An arginine projects from a loop of the target, with other basic side chains around it and an alanine-rich stretch of helix nearby. The target is an integration host factor-like helix-two turn-helix domain-containing protein from Micrococcales, and the sequence here may be a single domain of it.

Target sequence: MSLPALTAEQRQDAARAAVEARLRRAEVKQAVSEGRMSIGEVLAVARTDEAVAKLRVTTLLECLPGIGPVRAGRLVDELGIAPSRRLRGLGVHQSERLARRCAEGVR

The starting design is an 87-residue helical minibinder: SKAEARKQARLIRQAEAKVKELERAFRKAKLTKKAKRKVQSLLRLLKKALRNMKESFKYKDTASFYDELEDHILAAIQIELVLEAAQ

Here is the predicted structure of the unmutated complex.
């Protein structure tokens, strides 16, 4: 399958939607970094919020205090989650394990 | 499958070609300082999505591969719109 051809209007609509989704993800990332949302709560929101569902697991983990790319990577490896996995791609058990592991405190 | 792997490899080559195309167009464009910074930021996103496509391909993570392809395409569209507006 090749990359699709789009009309000018379709391209502008897609660009607008992309900006809106990024703003929504930024809002959620900020909430996590400030302690206003837990990882478990973000996973729950992702079930019905398509913008949040596209957030990478590692990007979300890096919002936690003291968690950089190295620690986020080790955590997803520990849980058997592929490095580029997005929230929408997590199985139910992976989501539960991730939420539980983060609630125990990531060191 | 072998058919899916061949398709993803083809899409990676197309994405690589798109990066080169847009970098050439960016170098030739006469852009304001603001527009130049916007395209540079979008080019970083474009290349990041390509790297993530390759990683997803390596791990046979088909769902992630197509998510990254979508991000790659959207970044490309945004760059094209900026460059066209500078015409």
């Amino acid at each position: 399958m090749s990359l699709p051809a789009l009309t000018a209007e379709q391209r502008q609509d897609a660009a607008r939607a992309a900006v809106e989704a990024r703003l929504r993800r930024a809002e959620v990332k900020q909430a996590v970094s400030e302690g206003r949302m837990s990882i478990g709560e973000v996973l729950a929101v992702a079930r019905t919020d398509e913008a949040v569902a596209k957030l990478r697991v590692t990007t979300l983990l890096e919002c936690l205090p003291g968690i950089g790319p190295v620690r986020a990577g080790r955590l997803v490896d520990e849980l058997g989650i592929a490095p580029s996995r997005r929230l929408r791609g997590l199985g139910v058990h992976q989501s539960e394990r991730l939420a539980r592991r983060c609630a125990e405190g990531v060191r | 499958s072998k058919a899916e792997a061949r398709k993803q490899a083809r899409l990676i080559r197309q994405a690589e070609a798109k990066v080169k195309e847009l970098e050439r167009a960016f170098r030739k464009a006469k852009l304001t300082k603001k527009a130049k910074r916007k395209v540079q930021s979008l080019l970083r996103l474009l290349k990041k999505a390509l790297r993530n496509m390759k990683e997803s391909f390596k791990y046979k993570d088909t769902a992630s591969f197509y998510d990254e392809l979508e991000d790659h395409i959207l970044a490309a569209i945004q760059i094209e719109l900026v460059l066209e507006a500078a015409q």

The structures here are computed rather than measured, so read every effect on binding as a prediction.

That loop arginine is Arg86. The binder meets it and most of the site with helix 3, while helix 2 reaches target Arg22, Arg56 and Pro83. Each step changes the parent sequence, meaning the best design so far, and is compared with it.

## Step 1: Q14I

Q14I is expected to make little difference. Gln14, in binder helix 1, only grazes target Ser2, and isoleucine finds no lasting contact. A hydrophobic side chain seems to have nothing to bury against here, and the parent sequence keeps glutamine.

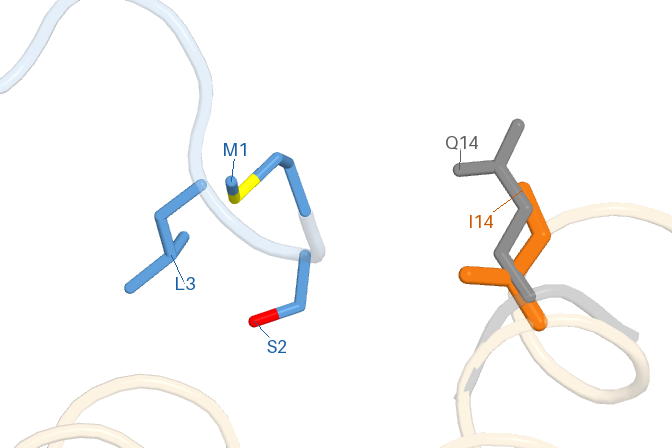
Q14I, with the old side chain in gray, the new one in orange, and target Met1, Ser2 and Leu3 in blue. In every panel, a dashed line is a polar contact in that particular model; the text counts only contacts that most of the models share.

## Step 2: E68A

E68A is expected to help greatly. Glu68, in binder helix 3, forms salt bridges with target Arg56 and Arg86, whereas alanine just brushes Arg86. Meanwhile, binder Glu55 and Asp61 settle against target Ser84, and Asp61 hydrogen-bonds to it. The smaller side chain may let the target loop fit more closely, which could be worth more than the lost charge pairs. Ala68 enters the parent sequence.

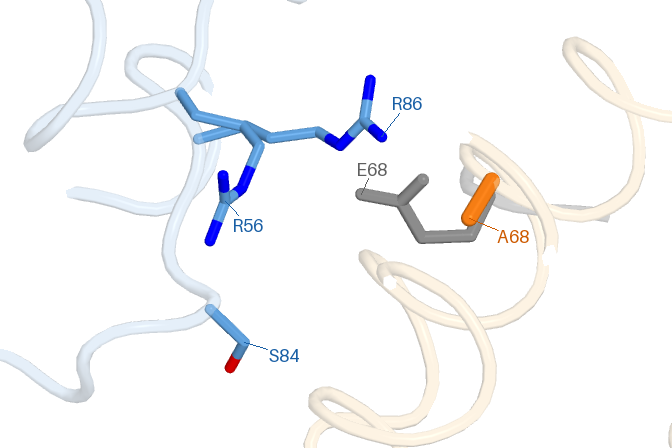
E68A beside target Arg56, Ser84 and Arg86.

## Step 3: S56A

S56A leaves predicted binding about where it is. Serine and alanine at this helix 2 position both make only glancing contact with target Ser84, so the binder's hydroxyl appears to contribute little. The mutation is not kept.

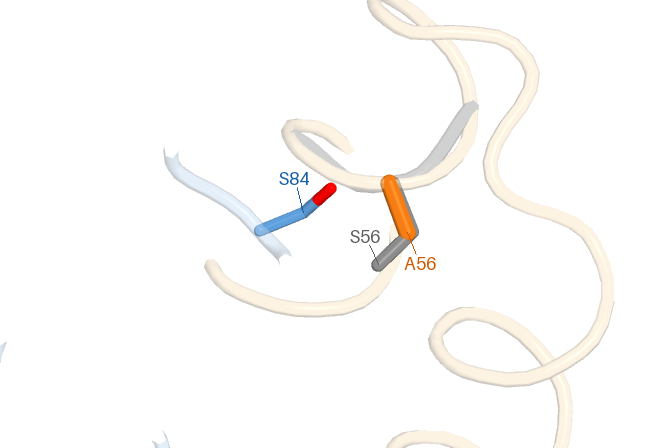
S56A and target Ser84.

## Step 4: L81R

L81R is expected to hurt badly. Binder Leu81, late in helix 3, rests against target Arg11 and Gln12; with arginine there, the complex has no reliable predicted arrangement. Leucine can cover the hydrocarbon stems of those polar residues, while arginine probably brings a repelling charge up to Arg11. Leu81 stays.

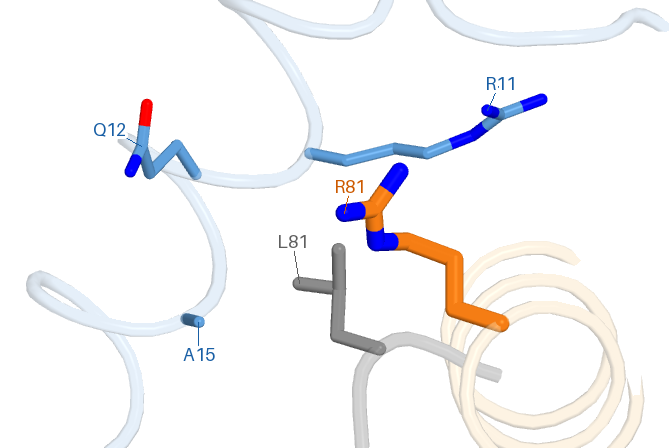
L81R with target Arg11, Gln12 and Ala15.

## Step 5: R10M

No real change is expected from R10M. Neither arginine nor methionine at this helix 1 position holds a contact with the target, which may be why removing a positive charge brings no benefit even against so basic a partner. The parent sequence is unchanged.

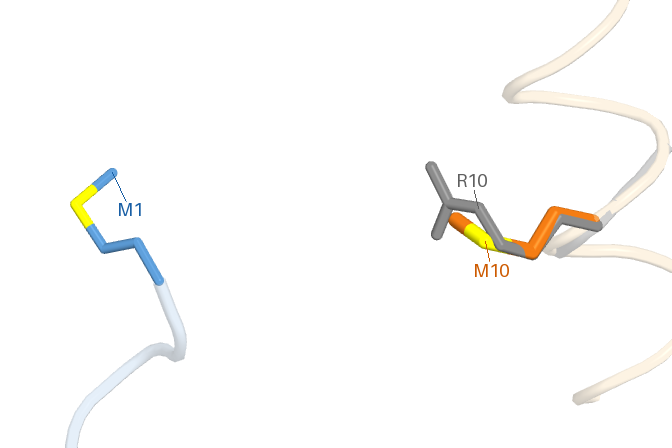
R10M and target Met1.

## Step 6: D71E

D71E is expected to help, and it is carried forward. Asp71, in binder helix 3, pairs with target Lys54 and Arg86, while glutamate keeps only the salt bridge to Arg86. Its extra methylene might give a better approach to the arginine, but the contacts alone do not explain the gain.

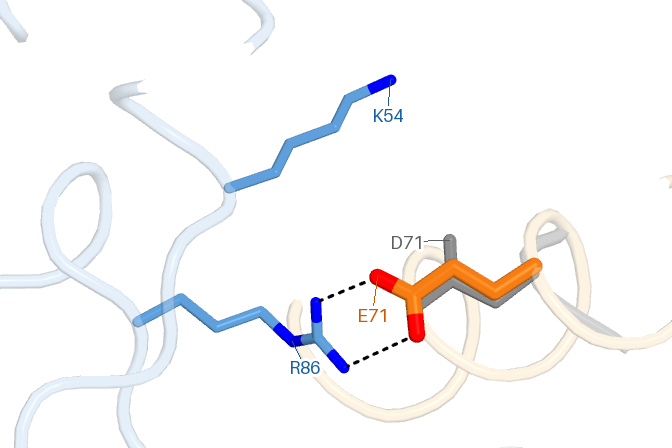
D71E with target Lys54 and Arg86.

## Step 7: S64G

The mutation S64G is expected to hurt considerably. Ser64, in binder helix 3, hydrogen-bonds to the backbone of target Ser84. Glycine loses that bond and only skims target Arg86. Binder Glu55 also leaves Ser84, and a new hydrogen bond from binder Asn52 to target Arg56 does not compensate. The missing hydroxyl is a likely cause, and glycine may also loosen the helix. Serine is retained.

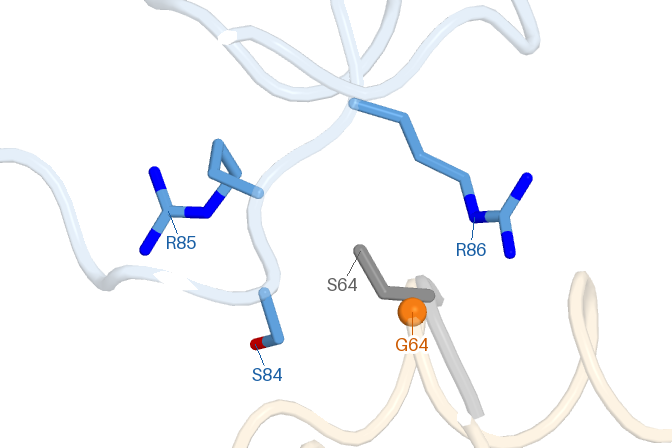
S64G beside target Ser84, Arg85 and Arg86.

## Step 8: E71G

E71G is expected to hurt severely. Binder Glu71 forms a salt bridge with target Arg86, and the glycine variant cannot be placed on the target with confidence. Losing the charge partner for Arg86 is a plausible reason, perhaps compounded by glycine's flexibility in mid-helix. The parent sequence keeps Glu71.

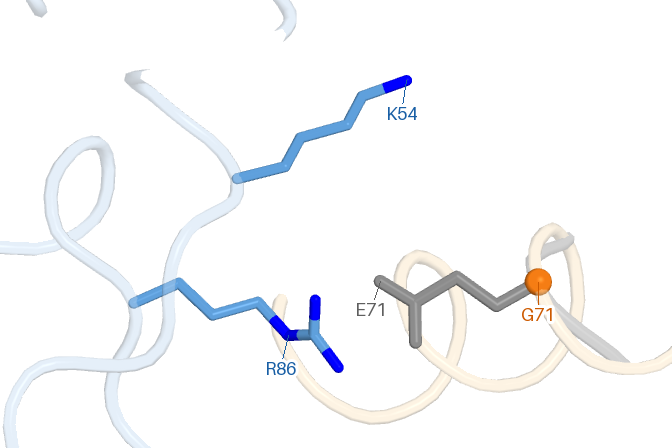
E71G laid onto the earlier design's pose, with target Lys54 and Arg86.

## Step 9: Q14I and D61S

Together, Q14I and D61S are expected to hurt a great deal, and both are dropped. Binder Gln14 hardly reaches target Met1, but Asp61, in the loop between helices 2 and 3, sits against target Ser84, hydrogen-bonds to it and forms a salt bridge with Arg85. The variant has no dependable binding pose. Since Q14I alone is neutral in step 1, suspicion falls on D61S, which removes the charge facing Arg85.

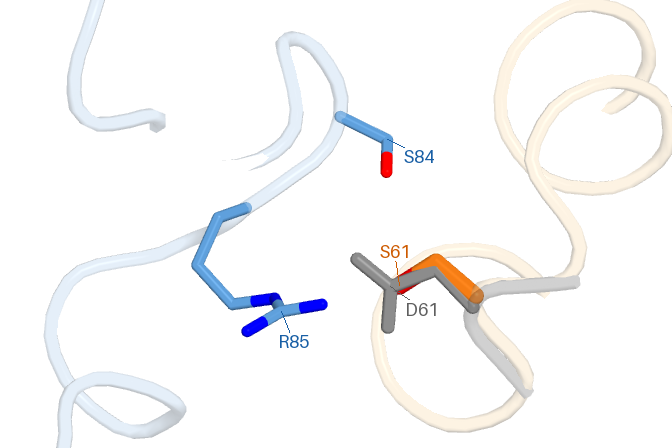
D61S overlaid on the earlier design's pose, with target Ser84 and Arg85.

## Step 10: S64Q

S64Q is expected to hurt sharply. Binder Ser64 bonds to the backbone of target Ser84, and with glutamine the binder's placement becomes uncertain. Glutamine can form hydrogen bonds too, but is probably too long for this spot. Alongside the glycine result, this suggests that both the hydroxyl and its short reach matter. Ser64 remains.

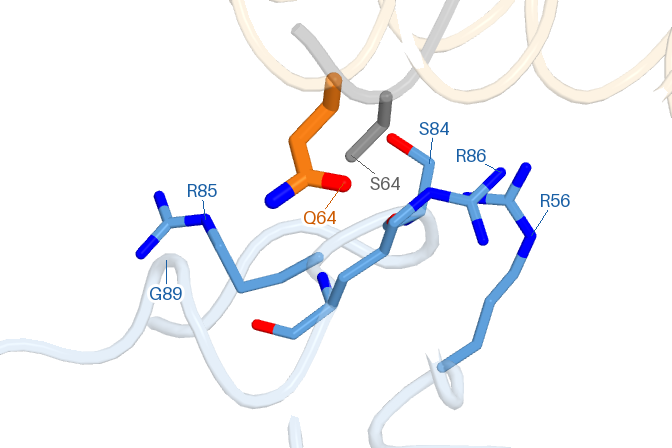
S64Q among target Arg56, Ser84, Arg85, Arg86 and Gly89.

## Step 11: A63Q and Q78E

The pair A63Q and Q78E is expected to help. Early in helix 3, binder Ala63 has no persistent contact, whereas glutamine lies against target Arg88, as binder Asp67 now does too. Farther along, Glu78 keeps Gln78's packing against target Ala15 and turns a hydrogen bond with target Arg22 into a salt bridge. Both changes suit an arginine-rich surface, though their contributions cannot be separated. Both join the parent sequence.

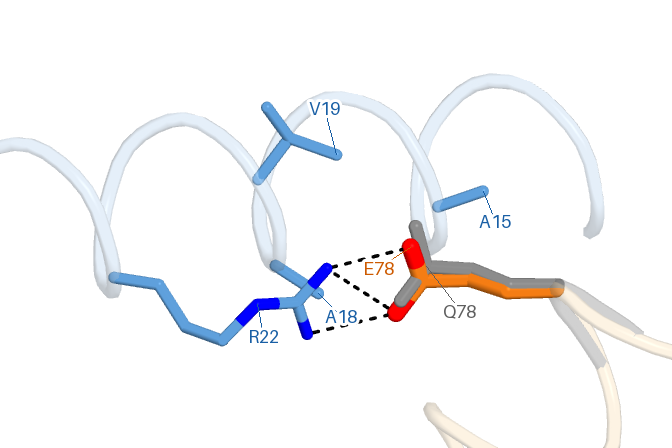
Q78E with target Ala15, Ala18, Val19 and Arg22.

## Step 12: N52R and Q63E

Combining N52R with Q63E is expected to hurt greatly. In the parent sequence, Asn52 of helix 2 lies against target Arg56 and Gln63 against target Arg88; the variant yields no trustworthy pose. An arginine beside Arg56 could be repelled, while a glutamate near Arg88 looks more compatible, but neither mutation is tested alone. Neither is kept.

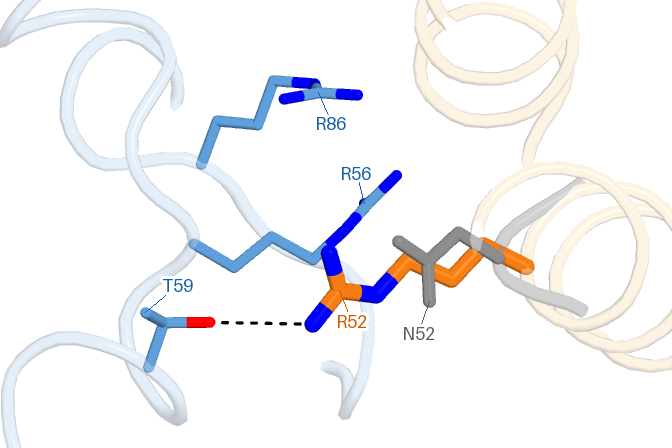
N52R with target Arg56, Thr59 and Arg86.

## Step 13: S64T and A68N

S64T with A68N is also expected to hurt badly. Binder Ser64 holds the backbone of target Ser84 and Ala68 lightly touches Arg86, but the variant's contacts cannot be assigned reliably. Threonine keeps a hydroxyl while adding a methyl branch, and asparagine is larger than alanine, so either or both may crowd the target loop. The parent sequence stands.

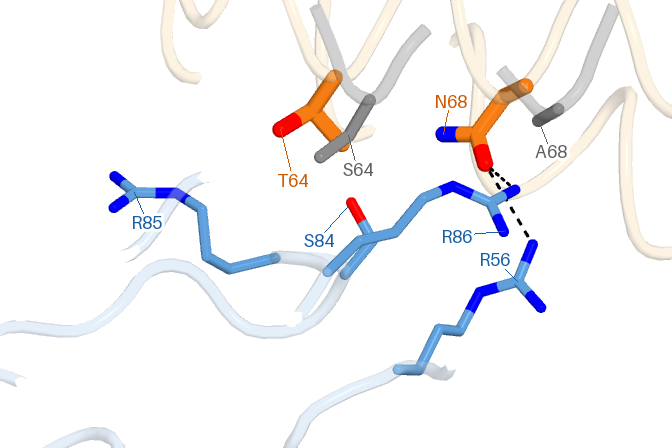
S64T and A68N beside target Arg56, Ser84, Arg85 and Arg86.

## Step 14: E71D

The reversal E71D is expected to be roughly neutral. Aspartate keeps the salt bridge to target Arg86 and regains the one to Lys54, while binder Ser64 adds packing against target Ser84. Glutamate's advantage in step 6 does not recur in this background, so the preference between the acids is not a firm rule. Glu71 stays.

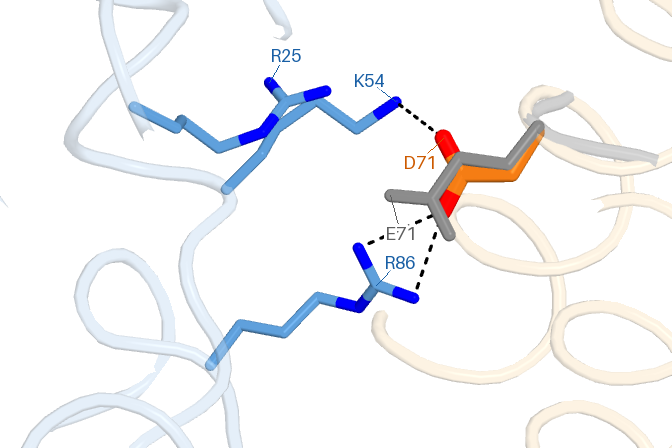
E71D with target Arg25, Lys54 and Arg86.

## Step 15: E71L

E71L is expected to hurt severely and is discarded. Leucine cannot replace binder Glu71's salt bridge with target Arg86, and no convincing pose emerges. Unlike glycine, leucine favors helices, so flexibility alone is an unlikely explanation for the losses at this position. The simplest reading is that it needs a negative charge.

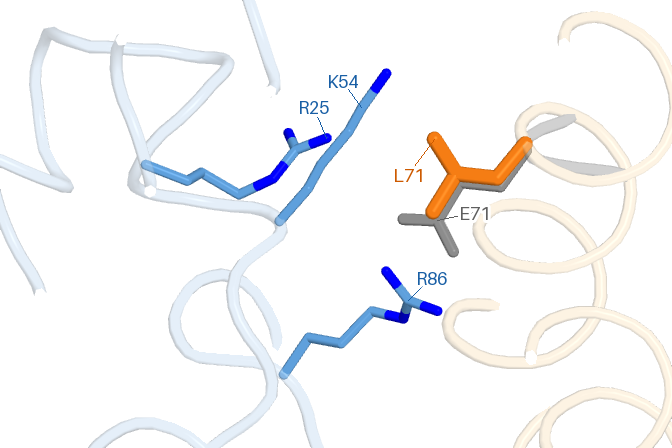
E71L placed on the earlier design's pose, with target Arg25, Lys54 and Arg86.

## Step 16: E55F and E70K

Made together, E55F and E70K are expected to hurt a great deal. Glu55, in binder helix 2, pairs with target Arg56 and rests on Pro83 and Ser84, while Glu70, in helix 3, pairs with target Lys54. The variant's binding mode is unresolved. Lysine may repel Lys54 and phenylalanine may be too bulky for the loop, but the blame cannot be divided. Both glutamates remain.

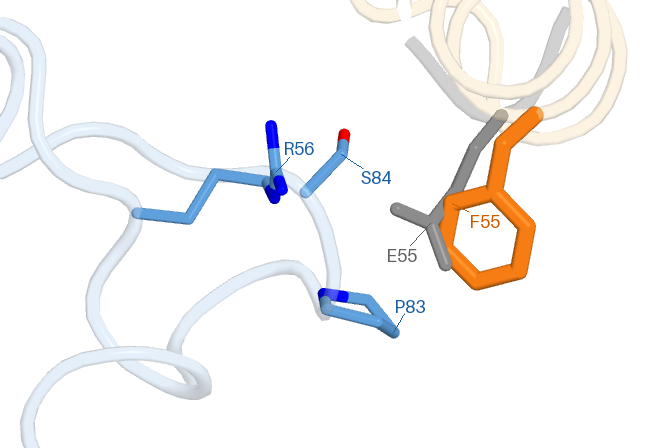
E55F beside target Arg56, Pro83 and Ser84.

## Step 17: E55L

E55L is expected neither to help nor to hurt. Leucine gives up the salt bridge to target Arg56 but still covers Pro83 and Ser84, and binder Ser64 gains packing against Ser84. The charge at position 55 therefore seems dispensable, which points to phenylalanine's bulk or to E70K in the previous step. The parent sequence keeps Glu55.

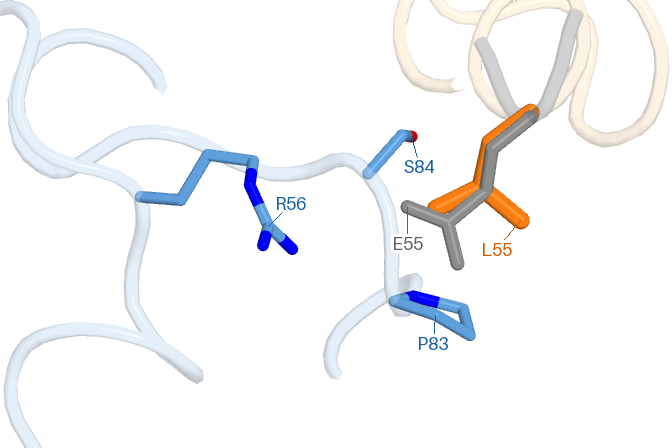
E55L with target Arg56, Pro83 and Ser84.

## What the target wants

The best design is the one from step 11. It carries A63Q, E68A, D71E and Q78E, has a confidently modeled interface, and is predicted to bind far better than the start.

Final sequence: SKAEARKQARLIRQAEAKVKELERAFRKAKLTKKAKRKVQSLLRLLKKALRNMKESFKYKDTQSFYDALEEHILAAIEIELVLEAAQ

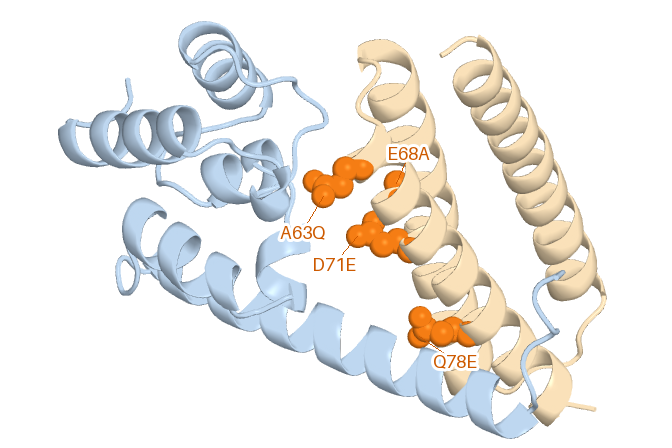
The final complex, with the target in pale blue, the binder in pale orange and the side chains that differ from the start as orange spheres.

The predictions favor an acidic face on binder helix 3, matched to the target's basic residues. The clearest need is glutamate or aspartate at position 71, opposite target Arg86. Binder Asp67 pairs with target Arg88, Glu70 with Lys54, Glu78 with Arg22, and Glu80 and Glu84 with Arg11, although none of these is tested alone. Gln63 and Glu78 are favored as a pair. Along the target helix, binder Leu74 covers Ala14 and Ala18, while binder Ile77 and Leu81 supply hydrophobic packing against Arg11.

At the target loop from Pro83 to Arg86, the predictions favor a close fit: serine at binder position 64 for the backbone hydrogen bond, a small alanine at 68 even at the cost of salt bridges, and probably aspartate at 61. Position 55 accepts either glutamate or leucine for packing, and the single changes tried at 10, 14 and 56 offer little.

The predictions argue against removing the acid at 71, replacing Ser64 or adding bulk at 68. They also disfavor positive charges facing the target's arginines and lysines, most clearly at binder position 81 and possibly at 52 and 70.